# Side-chain replacements in a minibinder against ribonuclease VapC

Target, bacterial ribonuclease VapC: MYLLDTNVVSELRRASRADPRVLAWAHGVPTAALFISVITLLELEKGVLLAERRDPIQGAMLRAWLSGQVEPSFADRTLVIDAATAKRCAALHVPNPRPDRDSLIAATALEHGFAVVTRNVADFAGTGVAVLDPWLS

Starting minibinder: DDKELLEDAKDLLEDAESRFNRFNSSSSSSDDDGDSASRKKRAKARRKFIEALMIYMAVAERAAKQ

Co-folded model of the target and the binder:
Amino acid sequence: MYLLDTNVVSELRRASRADPRVLAWAHGVPTAALFISVITLLELEKGVLLAERRDPIQGAMLRAWLSGQVEPSFADRTLVIDAATAKRCAALHVPNPRPDRDSLIAATALEHGFAVVTRNVADFAGTGVAVLDPWLS
Amino acid sequence: DDKELLEDAKDLLEDAESRFNRFNSSSSSSDDDGDSASRKKRAKARRKFIEALMIYMAVAERAAKQ
């Protein structure tokens, strides 16, 4: 079971133009094994809102992608942050704080026993979460 | 970059068309669209396809001006 970081979901939006190593990895994994965090949904929604302000045509395309592809595809596979996850996340900040988005994603993956799939392996160093970089396959 | 955006819009349109065609094919199964949930899903898929087409046309028009 895999928790996709935001950069992986964004790369897969490019479809046939995505990095071939990322595509090969994604095609080798059952769809039922692919999950996202609500933190990824937050980041994607924020990116769409910013695009809608800067470039309404690009914003409309990204909105249609988010609402028409991402949300339906992950409707049953979007992981929330509950109290147990929040407590696990807090432990990742002590003694050394880190960016909240990294600790929330790591804590979500740890709570479910999932691996994080990301380009930014260093962001999860020291959390104890299993990490996979699909650009290195 | 309008070239990249045009390719993204084309991919969105193809996906939306594929999703709509799935519901279109299934409409021949029982004749009767009396199930409100099934009718809503088909109508939603059709709206998404039309929206994707409108977005593609807007992107293509902007790209042609460059």

All structures and binding outcomes below were computed, and none was measured.

## Leu12Arg

The starting design served as the reference, the running best on which each candidate was built. In its first helix, binder Leu12 lay against target Ala64, Trp65 and Gln69. Replacing it with arginine gave a predicted loss. The candidate could not be placed reliably on the target, probably because a charged group is poorly accommodated on this largely nonpolar patch.

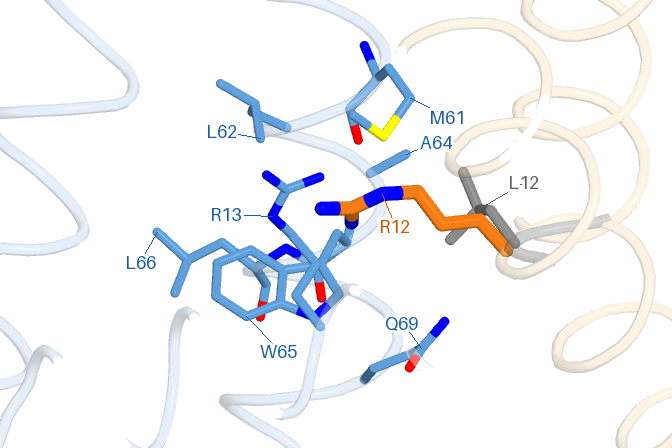
Leu12Arg overlaid on the reference pose, with the old side chain in gray, the new one in orange, and target residues including Ala64, Trp65 and Gln69 in blue. In every panel, a dashed line is a polar contact in that particular model; the text counts only contacts that most of the models share.

## Leu5Tyr and Ile55Phe

Aromatic residues replaced binder Leu5, which touched target Gln58 and Met61, and Ile55 of the binder's second helix, which touched target Ala60 and Met61. The result was a predicted loss, with no dependable binding geometry. The rings may have crowded target Met61, although neither replacement was tested alone.

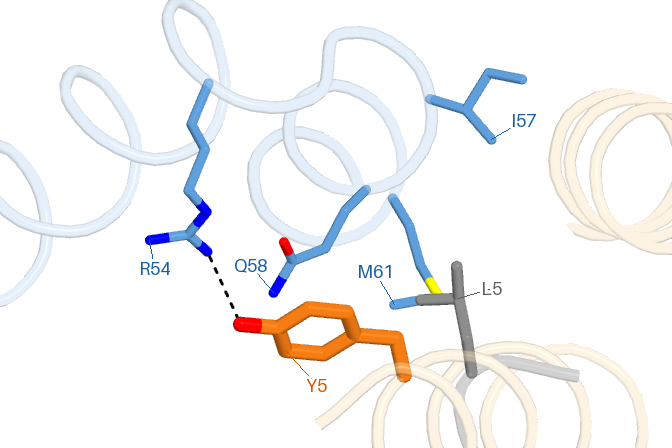
Leu5Tyr with target Arg54, Ile57, Gln58 and Met61.

## Asp15Asn

Binder Asp15, which rested against target Gln69, was exchanged for its neutral amide counterpart. Predicted binding was essentially unchanged, and the reference was kept. The candidate's placement was uncertain, but the outcome suggested that the negative charge contributed little in this background.

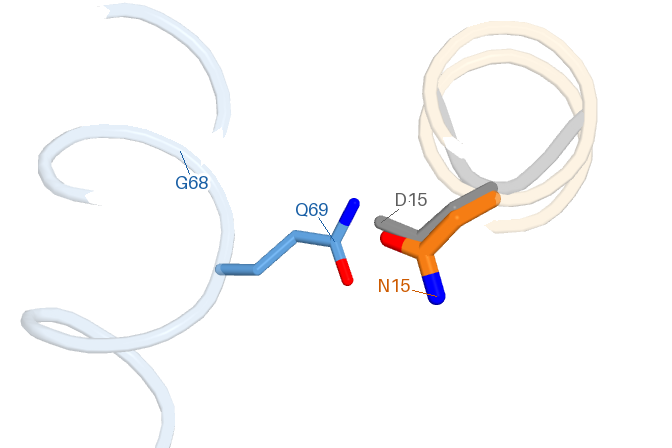
Asp15Asn beside target Gly68 and Gln69.

## Ser38Gln

Glutamine replaced Ser38, a residue of the binder's second helix with no persistent target contact. There was neither a predicted gain nor a loss, so serine stayed. Gln38 also made no lasting contact, consistent with a position outside the interface.

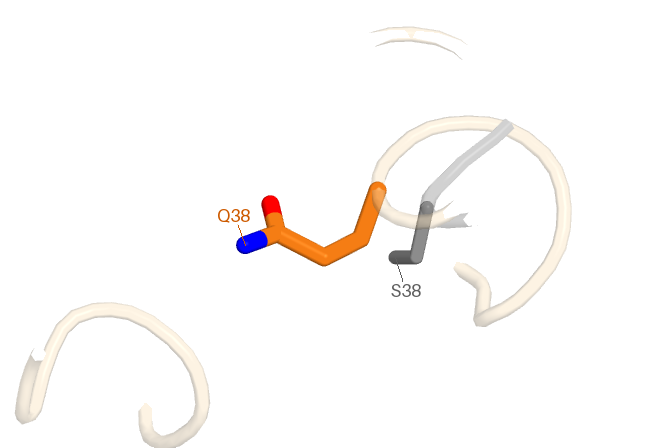
Ser38Gln, with no target residue near enough to be drawn.

## Glu7Gln and Asp8Ser

This candidate neutralized adjacent acidic residues of the binder. Glu7 had leaned on target Arg17, while Asp8 had formed salt bridges with target Arg13 and Arg17 and touched Met61. A predicted loss followed, and the modelled complex was poorly defined. Removal of the Asp8 salt bridges was a plausible cause, though the paired replacement did not isolate it.

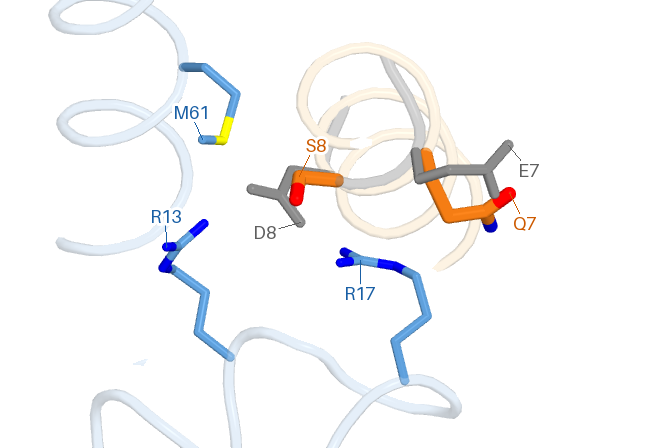
Glu7Gln and Asp8Ser overlaid on the reference pose, with target Arg13, Arg17 and Met61.

## Asp8Phe

Binder Asp8, the partner of target Arg13 and Arg17, was next replaced alone by phenylalanine. This produced a predicted loss, and no new contacts could be assigned with confidence. A ring might in principle pack against target Met61, but it presumably could not make up for the carboxylate's pairing with the arginines.

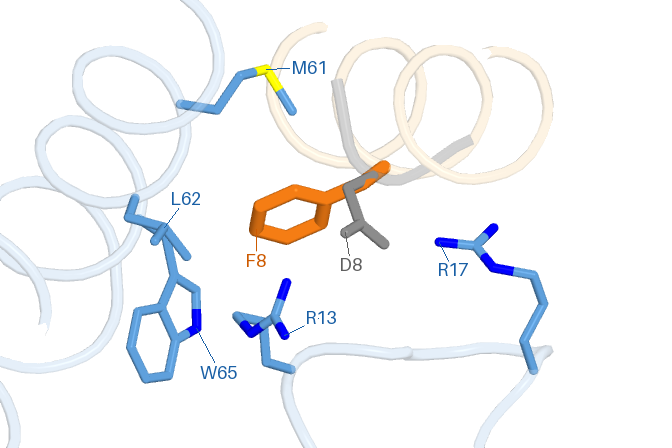
Asp8Phe with target Arg13, Arg17, Met61, Leu62 and Trp65.

## Arg19Asn

Binder Arg19, which only grazed target Gly68, Gln69, Pro72 and Ser73, was shortened to asparagine. The candidate showed a predicted loss and had no well-defined position on the target. Such marginal contacts did not explain the result. Asparagine favors helices less than arginine does and may have destabilized the binder's first helix.

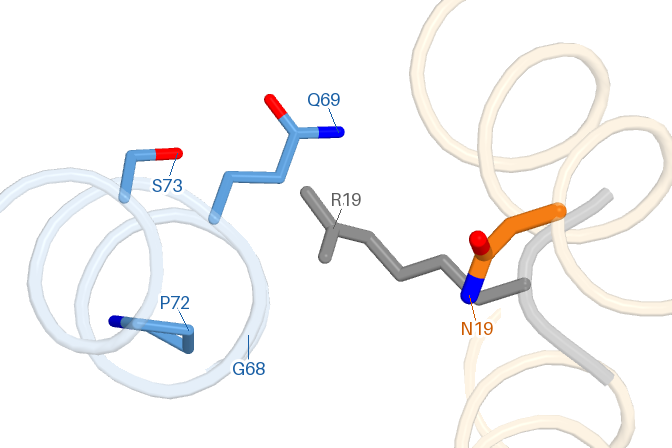
Arg19Asn near target Gly68, Gln69, Pro72 and Ser73.

## Arg62Leu

Near the end of the binder's second helix, Arg62 formed a salt bridge with target Asp55 and lay against Ile57. Leucine in its place led to a predicted loss, without a trustworthy model of the complex. Leucine could offer nonpolar surface to target Ile57, but its inability to pair with Asp55 probably mattered more.

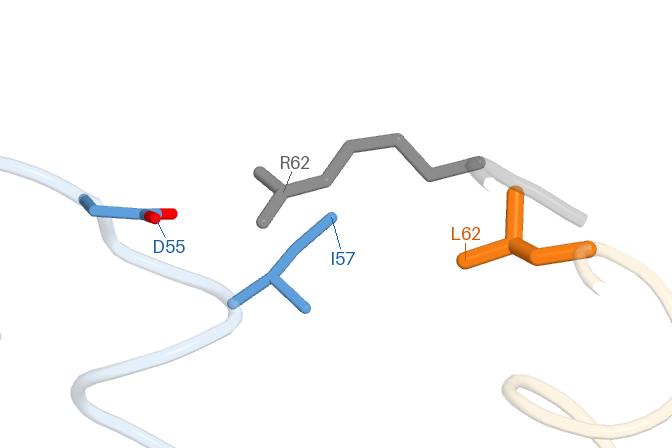
Arg62Leu superimposed on the reference pose, with target Asp55 and Ile57.

## Glu4Ala and Arg62Lys

Alanine replaced binder Glu4, which was salt-bridged to target Arg14 and Arg17, and lysine replaced binder Arg62 opposite target Asp55 and Ile57. Together they gave a predicted loss and left the binding mode unresolved. Alanine cannot form the glutamate's ion pairs, and lysine keeps the charge of arginine without its reach or flat guanidinium group. Either change could have been responsible.

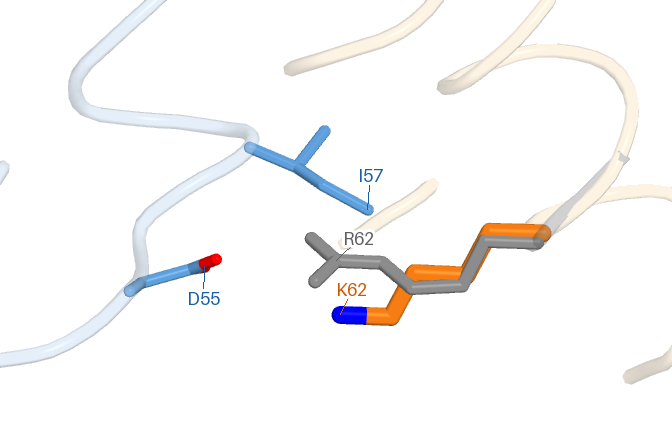
Arg62Lys overlaid on the reference pose, with target Asp55 and Ile57.

## Leu12Ser and Arg19Thr

Small hydroxyl-bearing residues replaced binder Leu12, seated on target Ala64, Trp65 and Gln69, and binder Arg19, at the fringe of the interface. The outcome was a predicted loss, with no reliable contacts to examine. Serine probably left the nonpolar patch uncovered, and the β-branched threonine may have weakened the helix, but their effects were not separated.

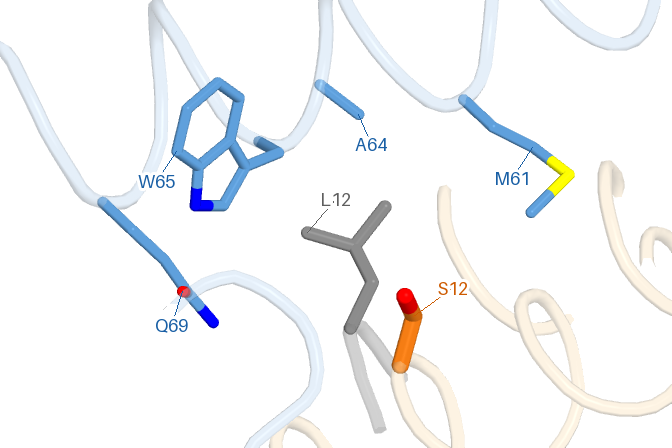
Leu12Ser with target Met61, Ala64, Trp65 and Gln69.

## Asp8Val

Valine was substituted for binder Asp8, which had engaged target Arg13, Arg17 and Met61. A predicted loss resulted, and the binder's orientation was uncertain. Because a compact nonpolar residue and a bulky one had both fared worse than aspartate, the missing charge was a likelier explanation than size.

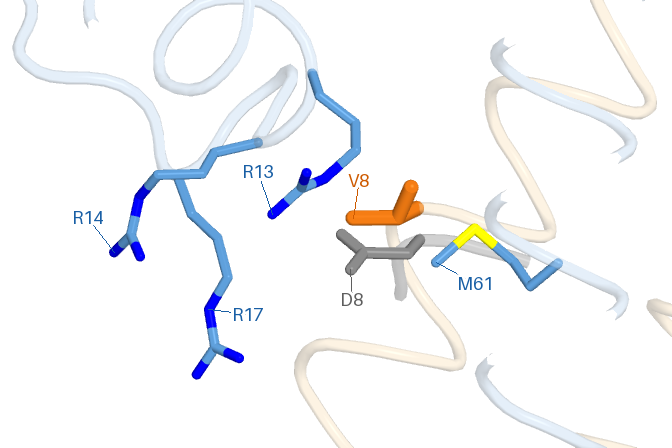
Asp8Val with target Arg13, Arg14, Arg17 and Met61.

## Arg19Asn and Lys65Ala

Asparagine at the lightly contacting binder position 19 was combined with alanine in place of binder Lys65, which had no stable target partner. This candidate registered a predicted loss and could not be positioned with confidence. Arg19Asn had been unfavorable alone and might account for the result, which Lys65Ala did not reverse.

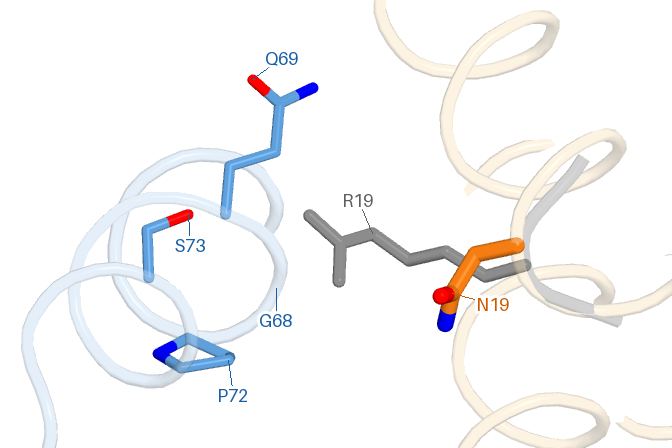
Arg19Asn alongside target Gly68, Gln69, Pro72 and Ser73.

## Arg62His

Histidine took the place of binder Arg62, the residue contacting target Asp55 and Ile57. The replacement brought a predicted loss, so the starting design remained the reference. No credible bound arrangement emerged. Histidine is shorter and mostly uncharged at neutral pH, so, like leucine, it probably could not sustain the salt bridge.

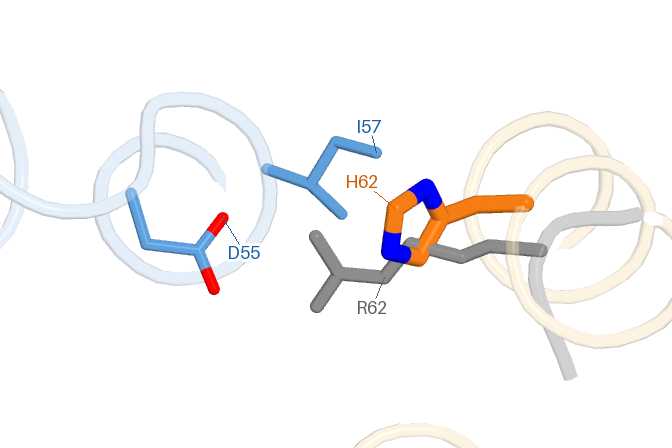
Arg62His with target Asp55 and Ile57.

## Glu7Gln and Ala16Phe

Binder Glu7, which lay against target Arg17, became glutamine, and binder Ala16, which had no consistent target contact, became phenylalanine. The pair produced a large predicted gain, and both replacements were carried into a new reference.

Gln7 kept the contact with target Arg17, and Phe16 reached target Gly68. Nearby, binder Asp15 went from simply touching target Gln69 to hydrogen bonding with it, while binder Leu12 lost contact with that residue. A glycine leaves the surface of a helix open, and the aromatic ring may have extended the interface by covering it. Neither replacement was tested alone, however, so the gain belonged to the pair.

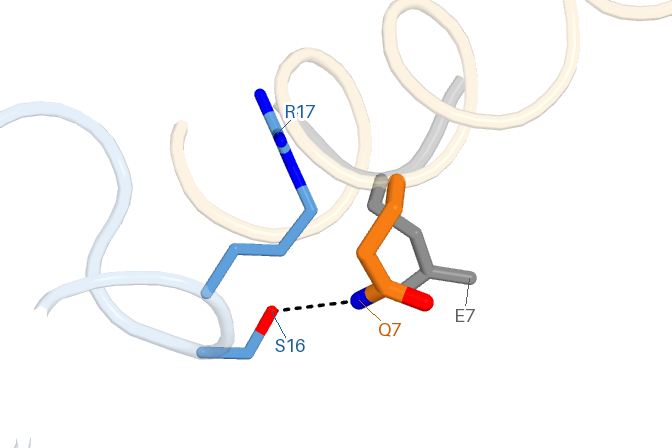
Glu7Gln with target Ser16 and Arg17.

## Lys48Asn

In the new reference, Lys48 of the binder's second helix hydrogen bonded to target Ser67 and touched Gly68. Its replacement with asparagine yielded a predicted gain, and this candidate became the reference. Asn48 lacked the hydrogen bond and only brushed target Gly68, so the contacts did not account for the improvement. One possibility was that a shorter side chain left more room for binder Phe16 at the same glycine.

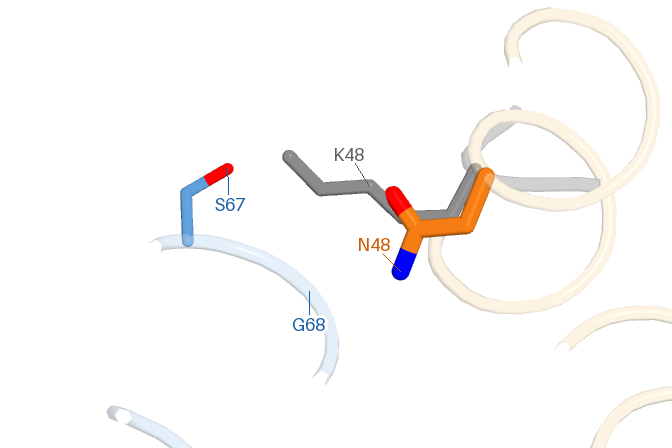
Lys48Asn with target Ser67 and Gly68.

## Gln7Tyr and Asp8Tyr

Tyrosines replaced binder Gln7, which by now hydrogen bonded to target Ser16 and lay against Ser16 and Arg17, and binder Asp8, still paired with target Arg13 and Arg17. A large predicted loss ensued, and the candidate had no reliable placement. Removal of the carboxylate fitted every earlier result at position 8, and the adjacent rings may also have crowded the target loop. The share of each replacement was unknown.

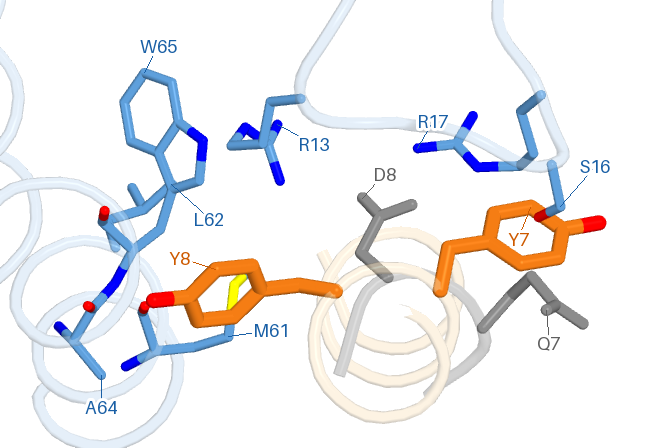
Gln7Tyr and Asp8Tyr overlaid on the reference pose, with target residues including Arg13, Ser16, Arg17 and Met61.

## Asp11Ser

Binder Asp11 sat against target Ala15 and Ser16, hydrogen bonding to their backbone and to the Ser16 side chain. Changing it to serine caused a predicted loss. Ser11 retained only a glancing contact with target Ala15. A carboxylate is well suited to accepting hydrogen bonds from a loop, and the shorter serine probably could not reach the same partners.

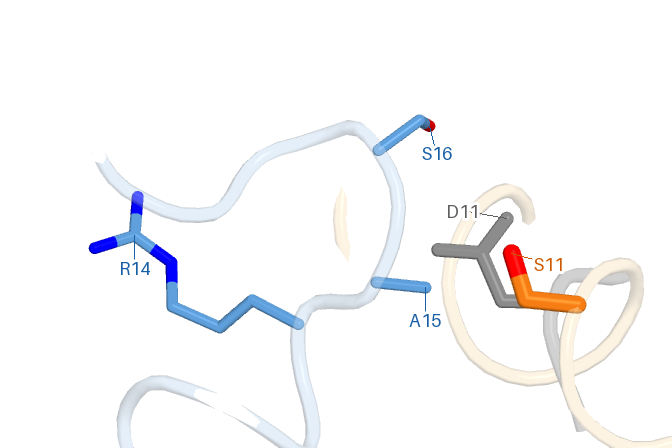
Asp11Ser with target Arg14, Ala15 and Ser16.

## Lys44Glu

The charge of binder Lys44, which made only slight contact with target Ser67, was reversed with glutamate. Predicted binding stayed about level, and the replacement was not adopted. Glu44 had no sustained target contact, suggesting that this position was too peripheral for its charge to matter much.

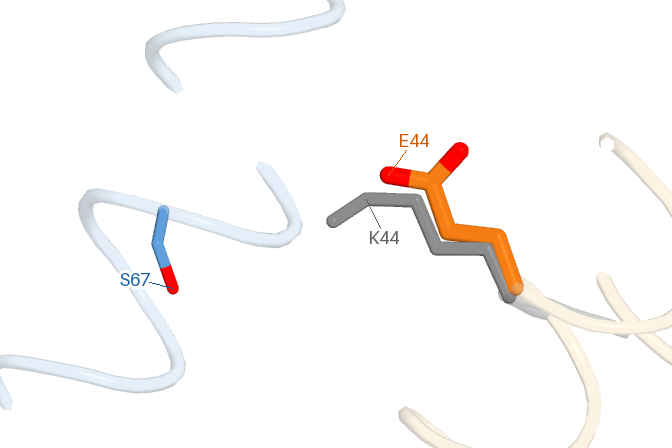
Lys44Glu near target Ser67.

## Leu53Lys

Lysine replaced Leu53, a residue of the binder's second helix with no regular target contact. The candidate achieved a predicted gain and became the reference. Lys53 did not engage the target either, leaving the result unexplained by contacts. An indirect effect on the binder's surface polarity or helix arrangement was possible.

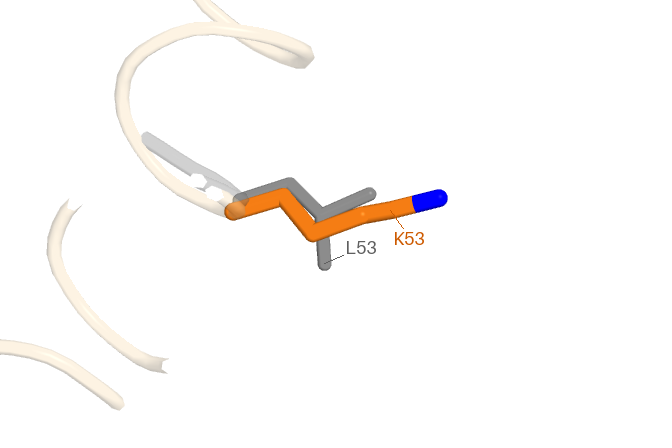
Leu53Lys, with no target residue close enough to be shown.

## The design with Glu7Gln, Ala16Phe, Lys48Asn and Leu53Lys

Best design overall: DDKELLQDAKDLLEDFESRFNRFNSSSSSSDDDGDSASRKKRAKARRNFIEAKMIYMAVAERAAKQ

With these four replacements, the design showed a large predicted gain over the start, and its interface was modelled with confidence. The binder's first helix ran from the target segment spanning Arg13 to Arg17 onto the target helix bearing Met61, Ala64, Trp65 and Gly68. Its second helix met target Asp55, Ile57, Ala60 and Met61.

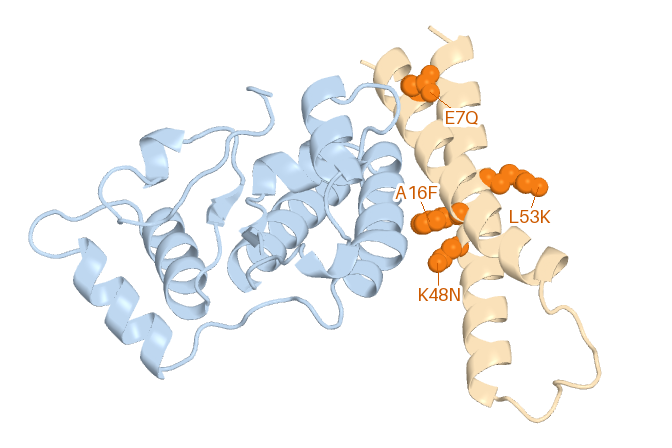
The whole final complex, with the target in pale blue, the binder in pale orange, and the side chains that differ from the start as orange spheres.

## What the predictions favored against VapC

The predictions favored acidic binder residues facing the target's arginine-rich segment. The clearest case was Asp8, paired with target Arg13 and Arg17, since every candidate lacking it showed a predicted loss. Binder Asp11 hydrogen bonded to the target loop at Ala15 and Ser16 and was preferred to serine. Binder Glu4 also paired with target Arg17, though it was never varied alone, and position 7 accommodated a neutral glutamine that hydrogen bonded to target Ser16. Opposite target Asp55 and Ile57, arginine at binder position 62 was preferred to leucine or histidine.

Along the target helix, the favored design used aliphatic side chains: binder Leu12 on target Met61, Ala64 and Trp65, binder Leu5 on target Gln58, binder Ile55 on target Ala60 and Met61, and the unvaried binder Val59 on target Ile57. Binder Phe16, introduced together with Gln7, covered target Ala64 and Gly68, and binder Asp15 hydrogen bonded to target Gln69. In that background, asparagine at binder position 48 and lysine at 53 improved predicted binding without adding contacts of their own.

The predictions argued against removing the carboxylate at binder position 8 or 11, placing arginine at 12, putting asparagine at 19, or giving up the positive charge at 62. On the weaker evidence of paired replacements, they also disfavored aromatic rings at binder positions 5 and 55 and a small polar residue at 12.